Scientist: The target is an N-acetyltransferase from Kineococcus: MSTADDLVVTHDEQAHRWEGRLDGEVVALADYVPRGSSIAMVHTEVDPRHENQGLATKVVDAALADVRARGLKVVPACSFVRLHVRRHAEEYADIL

The starting antibody Fv, numbered sequentially along each chain, is: VH: QVQLVQSGAEVKKPGASVKVSCKASGYTFTELDINWVRQAPGQGLEWMGWIWPEHGITDYAQKVQGRVTMTADTSTSTAYMDLRSLRSDDTAVYYCAREYDYGEGTMFDVWGQGTTVTVSS VL: DIVMTQTPLSLSVTPGQPASISCKSSQSLYFDDNRYSLYWYLQKPGQPPQLLIYEASNRFSGVPDRFSGSGSGTDFTLKISRVEAEDVGIYYCMQNKYSKYTFGQGTKVEIK

Colleague: Every structure and effect on binding here comes from computation, not from experiment.

Scientist: What does light-chain K97G do? That CDR-L3 lysine only grazes target S79 and F80.

Colleague: Predicted binding is much stronger, and this becomes the current lead. The glycine backbone hydrogen-bonds to target H43, and heavy-chain D59 gains a salt bridge to target R35. Removing the side chain probably lets the loop settle closer.

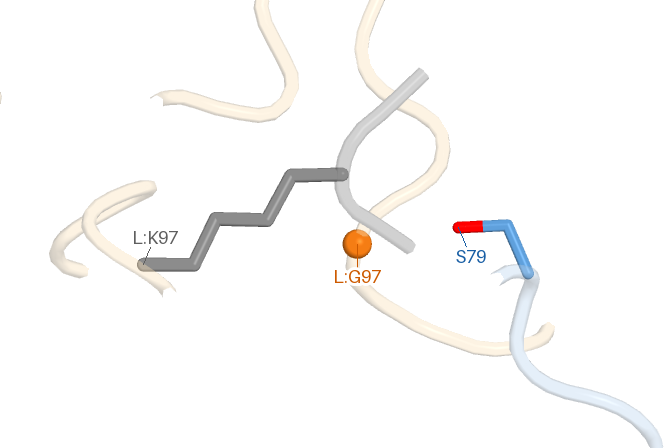
Light-chain K97G near target S79, with the old side chain gray, the new residue orange and the target blue. These views use one predicted model apiece and draw its polar contacts as dashes; the description keeps to bonds found in a majority of the models.

Scientist: In CDR-L1, light-chain Y30 rests on target P48 and hydrogen-bonds to E51. How does Y30V fare?

Colleague: It reduces predicted binding. Valine merely brushes target T44, E45 and V46, apparently lacking the reach and hydroxyl for tyrosine's contacts.

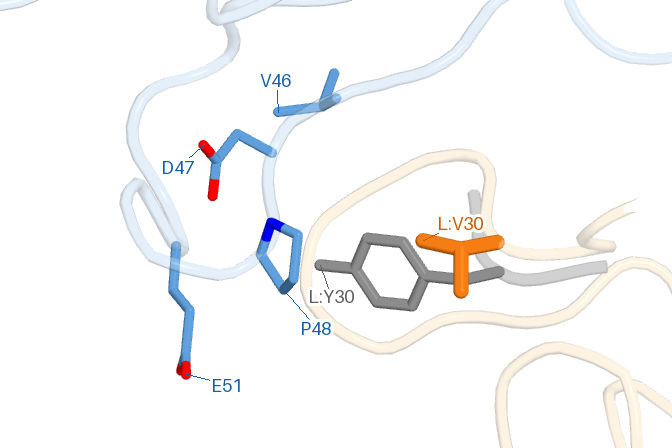
Light-chain Y30V with target V46, D47, P48 and E51.

Scientist: And light-chain D32L/G97Y? The aspartate lies against target V46, and the glycine bonds to H43.

Colleague: Predicted binding is weaker. Leucine still touches target V46, while tyrosine leans on H43 and bonds to the T44 backbone. Losing glycine's backbone bond may matter, but so may the loss of light-chain F31's backbone bond to target V46.

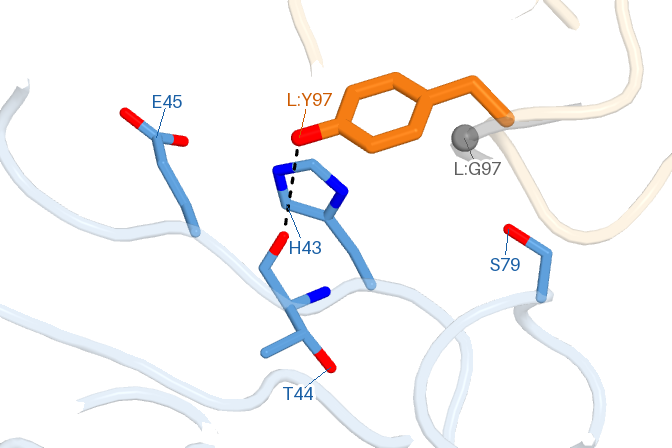
Light-chain G97Y with target H43, T44, E45 and S79.

Scientist: What about light-chain D32N/N34H/G97K, where the old residues contact target V46, E51 and H43, respectively?

Colleague: Predicted binding is greatly reduced, and the antibody shifts on the target. Asparagine skims target N52, histidine finds no lasting partner, and the lysine backbone bonds to S79. The salt bridge to target R35 disappears. Restoring lysine probably contributes, though the other substitutions may too.

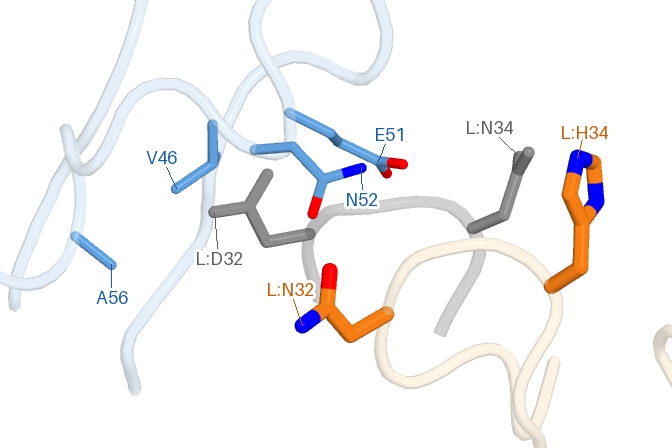
Light-chain D32N/N34H with target V46, E51, N52 and A56.

Scientist: Heavy-chain E99, in CDR-H3, forms a salt bridge with target R82, and light-chain Y98 packs and hydrogen-bonds with target H43. What happens with heavy-chain E99L plus light-chain Y98N?

Colleague: The pair weakens predicted binding. Both new residues make only glancing contact. The lost charge pair and lost aromatic contact are each plausible causes, and this variant can't separate them.

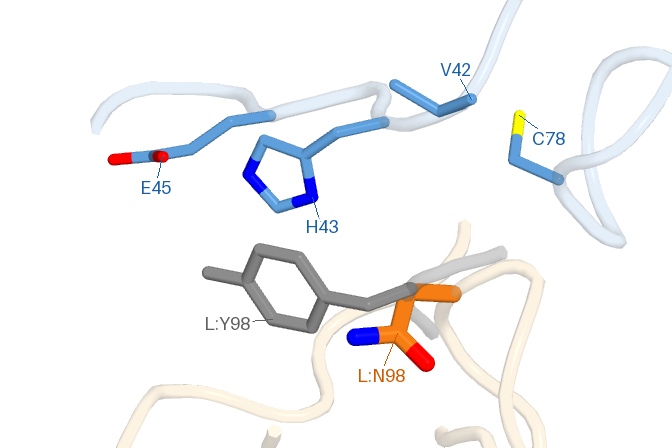
Light-chain Y98N with target V42, H43, E45 and C78.

Scientist: How about heavy-chain D33E with light-chain K100P? The CDR-H1 aspartate pairs with target R82 and R86, and the CDR-L3 lysine sits near target R35.

Colleague: Predicted binding is improved, so both enter the current lead. Glutamate keeps both salt bridges and also packs against target R82, while proline has no stable contact. Relieving repulsion from target R35 could help, as could the added packing.

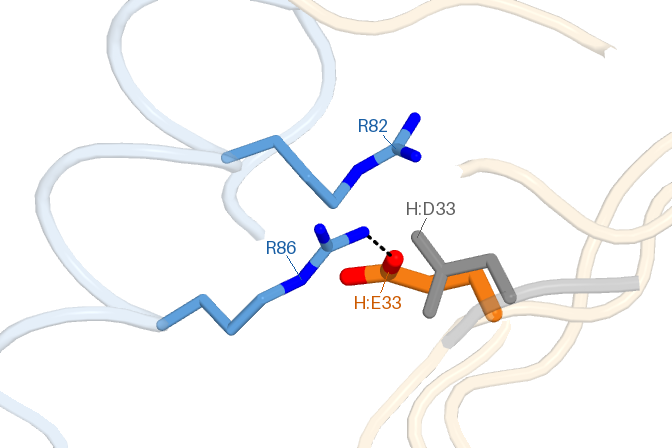
Heavy-chain D33E with target R82 and R86.

Scientist: Take heavy-chain T58Q/D101N with light-chain Y101L. On the target, the threonine grazes R35 and V75, the aspartate touches L83 and pairs with R87, and the tyrosine hydrogen-bonds to R82.

Colleague: Predicted binding is about the same, so the current lead stays. Glutamine grazes target V75, asparagine keeps L83 and bonds to R86, and leucine makes no lasting contact. A new salt bridge from heavy-chain E104 to target R87 may offset the losses.

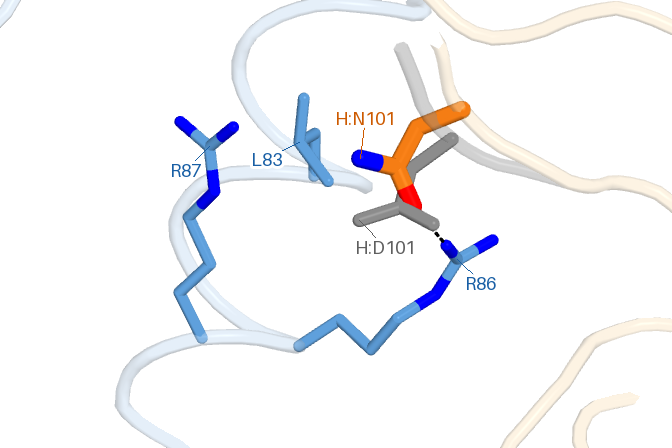
Heavy-chain D101N with target L83, R86 and R87.

Scientist: Light-chain F31 packs against target A56 and F80 and bonds backbone to backbone with V46. What does F31L do?

Colleague: It leaves predicted binding essentially unchanged and isn't kept. Leucine only lightly touches target T44, V46 and F80. Heavy-chain D101 gains a salt bridge to target R86, which might compensate.

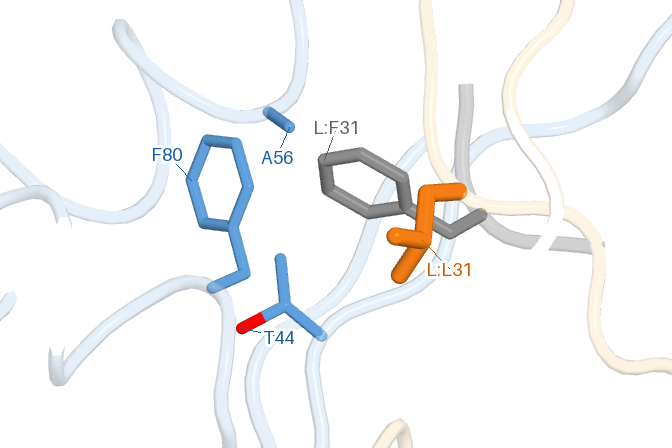
Light-chain F31L with target T44, A56 and F80.

Scientist: And light-chain N96Y? This CDR-L3 asparagine hydrogen-bonds to target S79 through both backbone and side chain.

Colleague: Predicted binding is reduced. Tyrosine reaches target R82 with a hydrogen bond but keeps only part of the bonding to S79. The compact amide seems a better match for that serine.

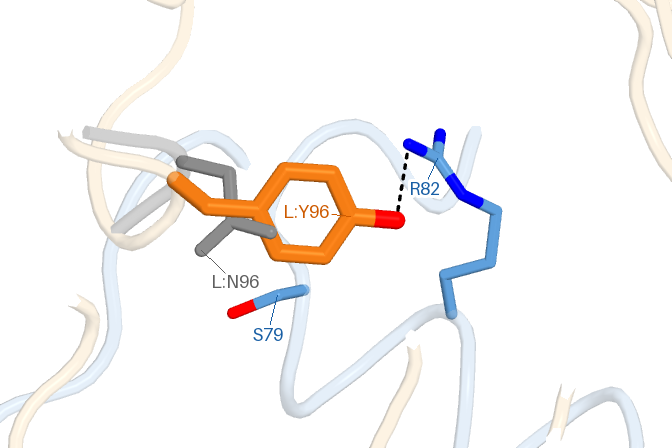
Light-chain N96Y with target S79 and R82.

Scientist: What about light-chain F31L/D32R? The phenylalanine contacts target V46, A56 and F80, and the aspartate touches V46 and bonds to the N52 backbone.

Colleague: Predicted binding holds level, and the current lead stands. Leucine retains the backbone bond and packs against target T44 and F80. Arginine lies across target V46, A56 and F80, perhaps covering surface the ring vacates.

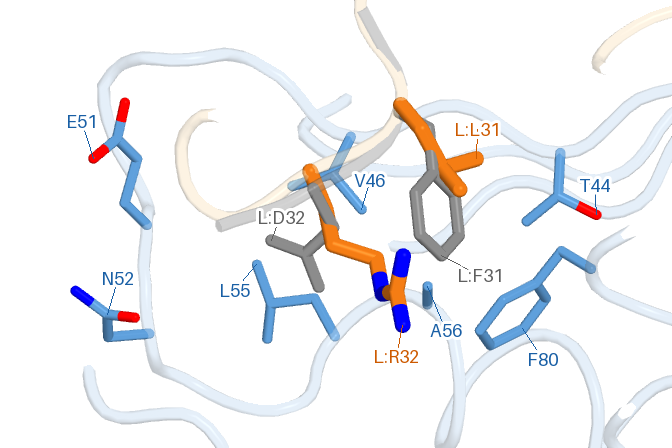
Light-chain F31L/D32R with target residues including T44, V46, A56 and F80.

Scientist: Heavy-chain E104 skims target F80 and L83, and light-chain Y101 bonds to target R82. What follows from heavy-chain E104D with light-chain Y101K?

Colleague: Weaker predicted binding. Aspartate just grazes target L83, while lysine replaces a hydrogen bond with a positive charge beside R82. Repulsion is a likely cause, though it isn't isolated.

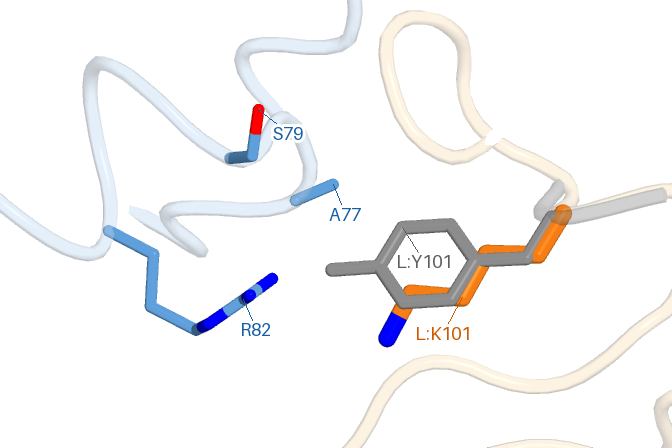
Light-chain Y101K with target A77, S79 and R82.

Scientist: And heavy-chain G103N, where the CDR-H3 backbone bonds to target R87?

Colleague: Predicted binding is practically unchanged, so glycine stays. Asparagine makes the same backbone bond, suggesting that its side chain adds little.

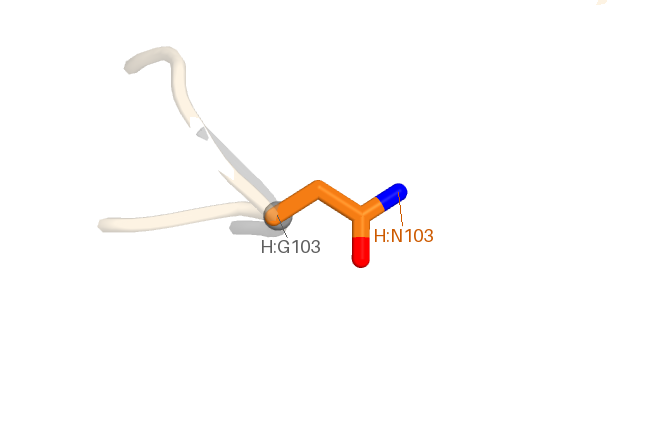
Close-up of heavy-chain G103N.

Scientist: Consider heavy-chain E33D/H55L with light-chain D32R. On the target, the glutamate pairs with R82 and R86, the CDR-H2 histidine rests on L96, and the aspartate contacts V46 and N52.

Colleague: Predicted binding is stronger, making this the current lead. The restored aspartate keeps both salt bridges and packs against target R86, leucine scarcely reaches L96, and arginine touches V46. The backbones of heavy-chain T30 and E31 gain bonds to target R86. That closer fit may explain the gain, but no single substitution can be credited.

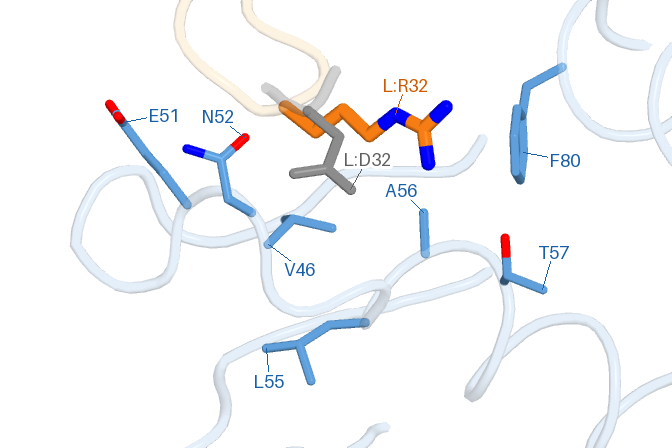
Light-chain D32R with target residues including V46, N52, A56 and F80.

Scientist: How does heavy-chain D101E with light-chain R32F fare? The aspartate contacts target L83 and R87, and the arginine touches V46.

Colleague: Together they reduce predicted binding. Phenylalanine spreads over target V46, A56 and F80, while glutamate's salt bridge goes to R86 instead of R87. Heavy-chain T30 and E31 lose their bonds to target R86, so the longer acid may disturb that arrangement.

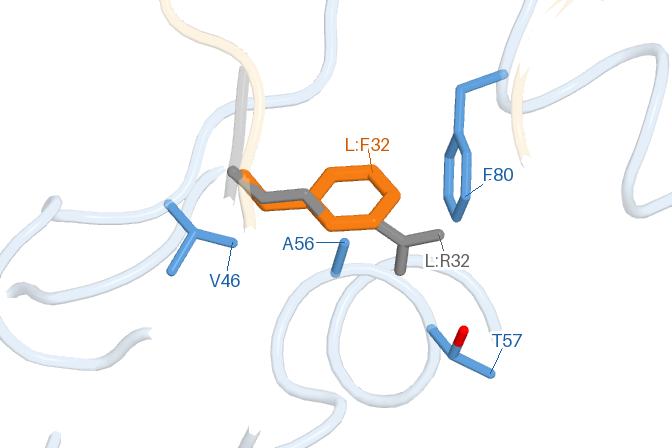
Light-chain R32F with target V46, A56, T57 and F80.

Scientist: What about light-chain G97L, replacing the glycine that bonds to target H43?

Colleague: Predicted binding is weaker. Leucine packs against target H43, but the backbone bond is absent, as with lysine and tyrosine. Bulk here probably prevents the loop's close approach.

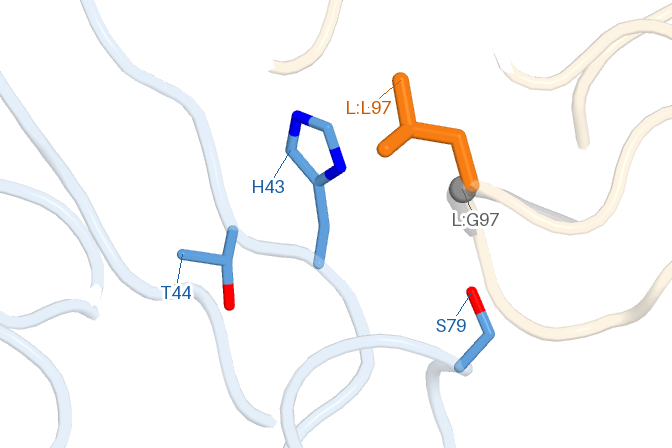
Light-chain G97L with target H43, T44 and S79.

Scientist: Which variant ranks highest overall?

Colleague: The one carrying heavy-chain H55L and light-chain D32R/G97/K100P, where G97 is the retained K97G substitution and heavy-chain position 33 is aspartate again. Its predicted binding is much stronger than the starting design's, and its interface is confidently modelled: VH: QVQLVQSGAEVKKPGASVKVSCKASGYTFTELDINWVRQAPGQGLEWMGWIWPELGITDYAQKVQGRVTMTADTSTSTAYMDLRSLRSDDTAVYYCAREYDYGEGTMFDVWGQGTTVTVSS VL: DIVMTQTPLSLSVTPGQPASISCKSSQSLYFRDNRYSLYWYLQKPGQPPQLLIYEASNRFSGVPDRFSGSGSGTDFTLKISRVEAEDVGIYYCMQNGYSPYTFGQGTKVEIK

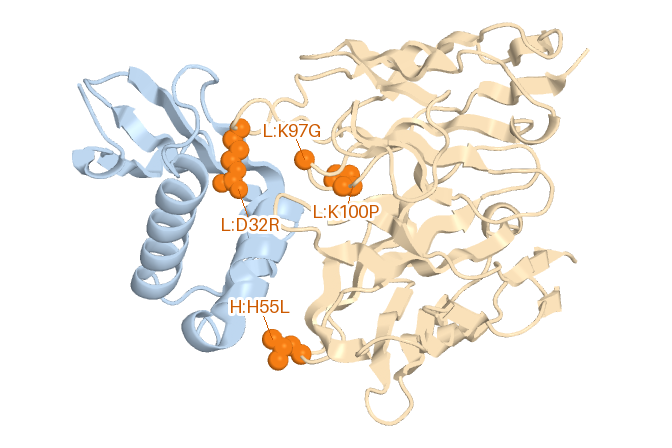
The final complex, with the target pale blue, the binder pale orange and side chains that differ from the start as orange spheres.

Scientist: So what does this target want from a binder?

Colleague: The predictions favor acids facing its arginines: heavy-chain D33, E99 and D101 along the target helix bearing R82, R86 and R87, and heavy-chain D59 opposite target R35. Heavy-chain W50 and W52 add aromatic packing around target V75, P76, V85 and L96.

In the light chain, they favor glycine at 97 for the backbone bond to target H43, a compact amide at 96 for target S79, and tyrosine at 30 against target P48. Light-chain Y98 and Y101 also look useful, though they change only alongside other substitutions. Light-chain position 31 tolerates leucine, and heavy-chain position 103 tolerates asparagine.

The predictions argue against bulk at light-chain 96 or 97, a short side chain like valine at light-chain 30 and, more tentatively, positive charge beside target R35 or R82.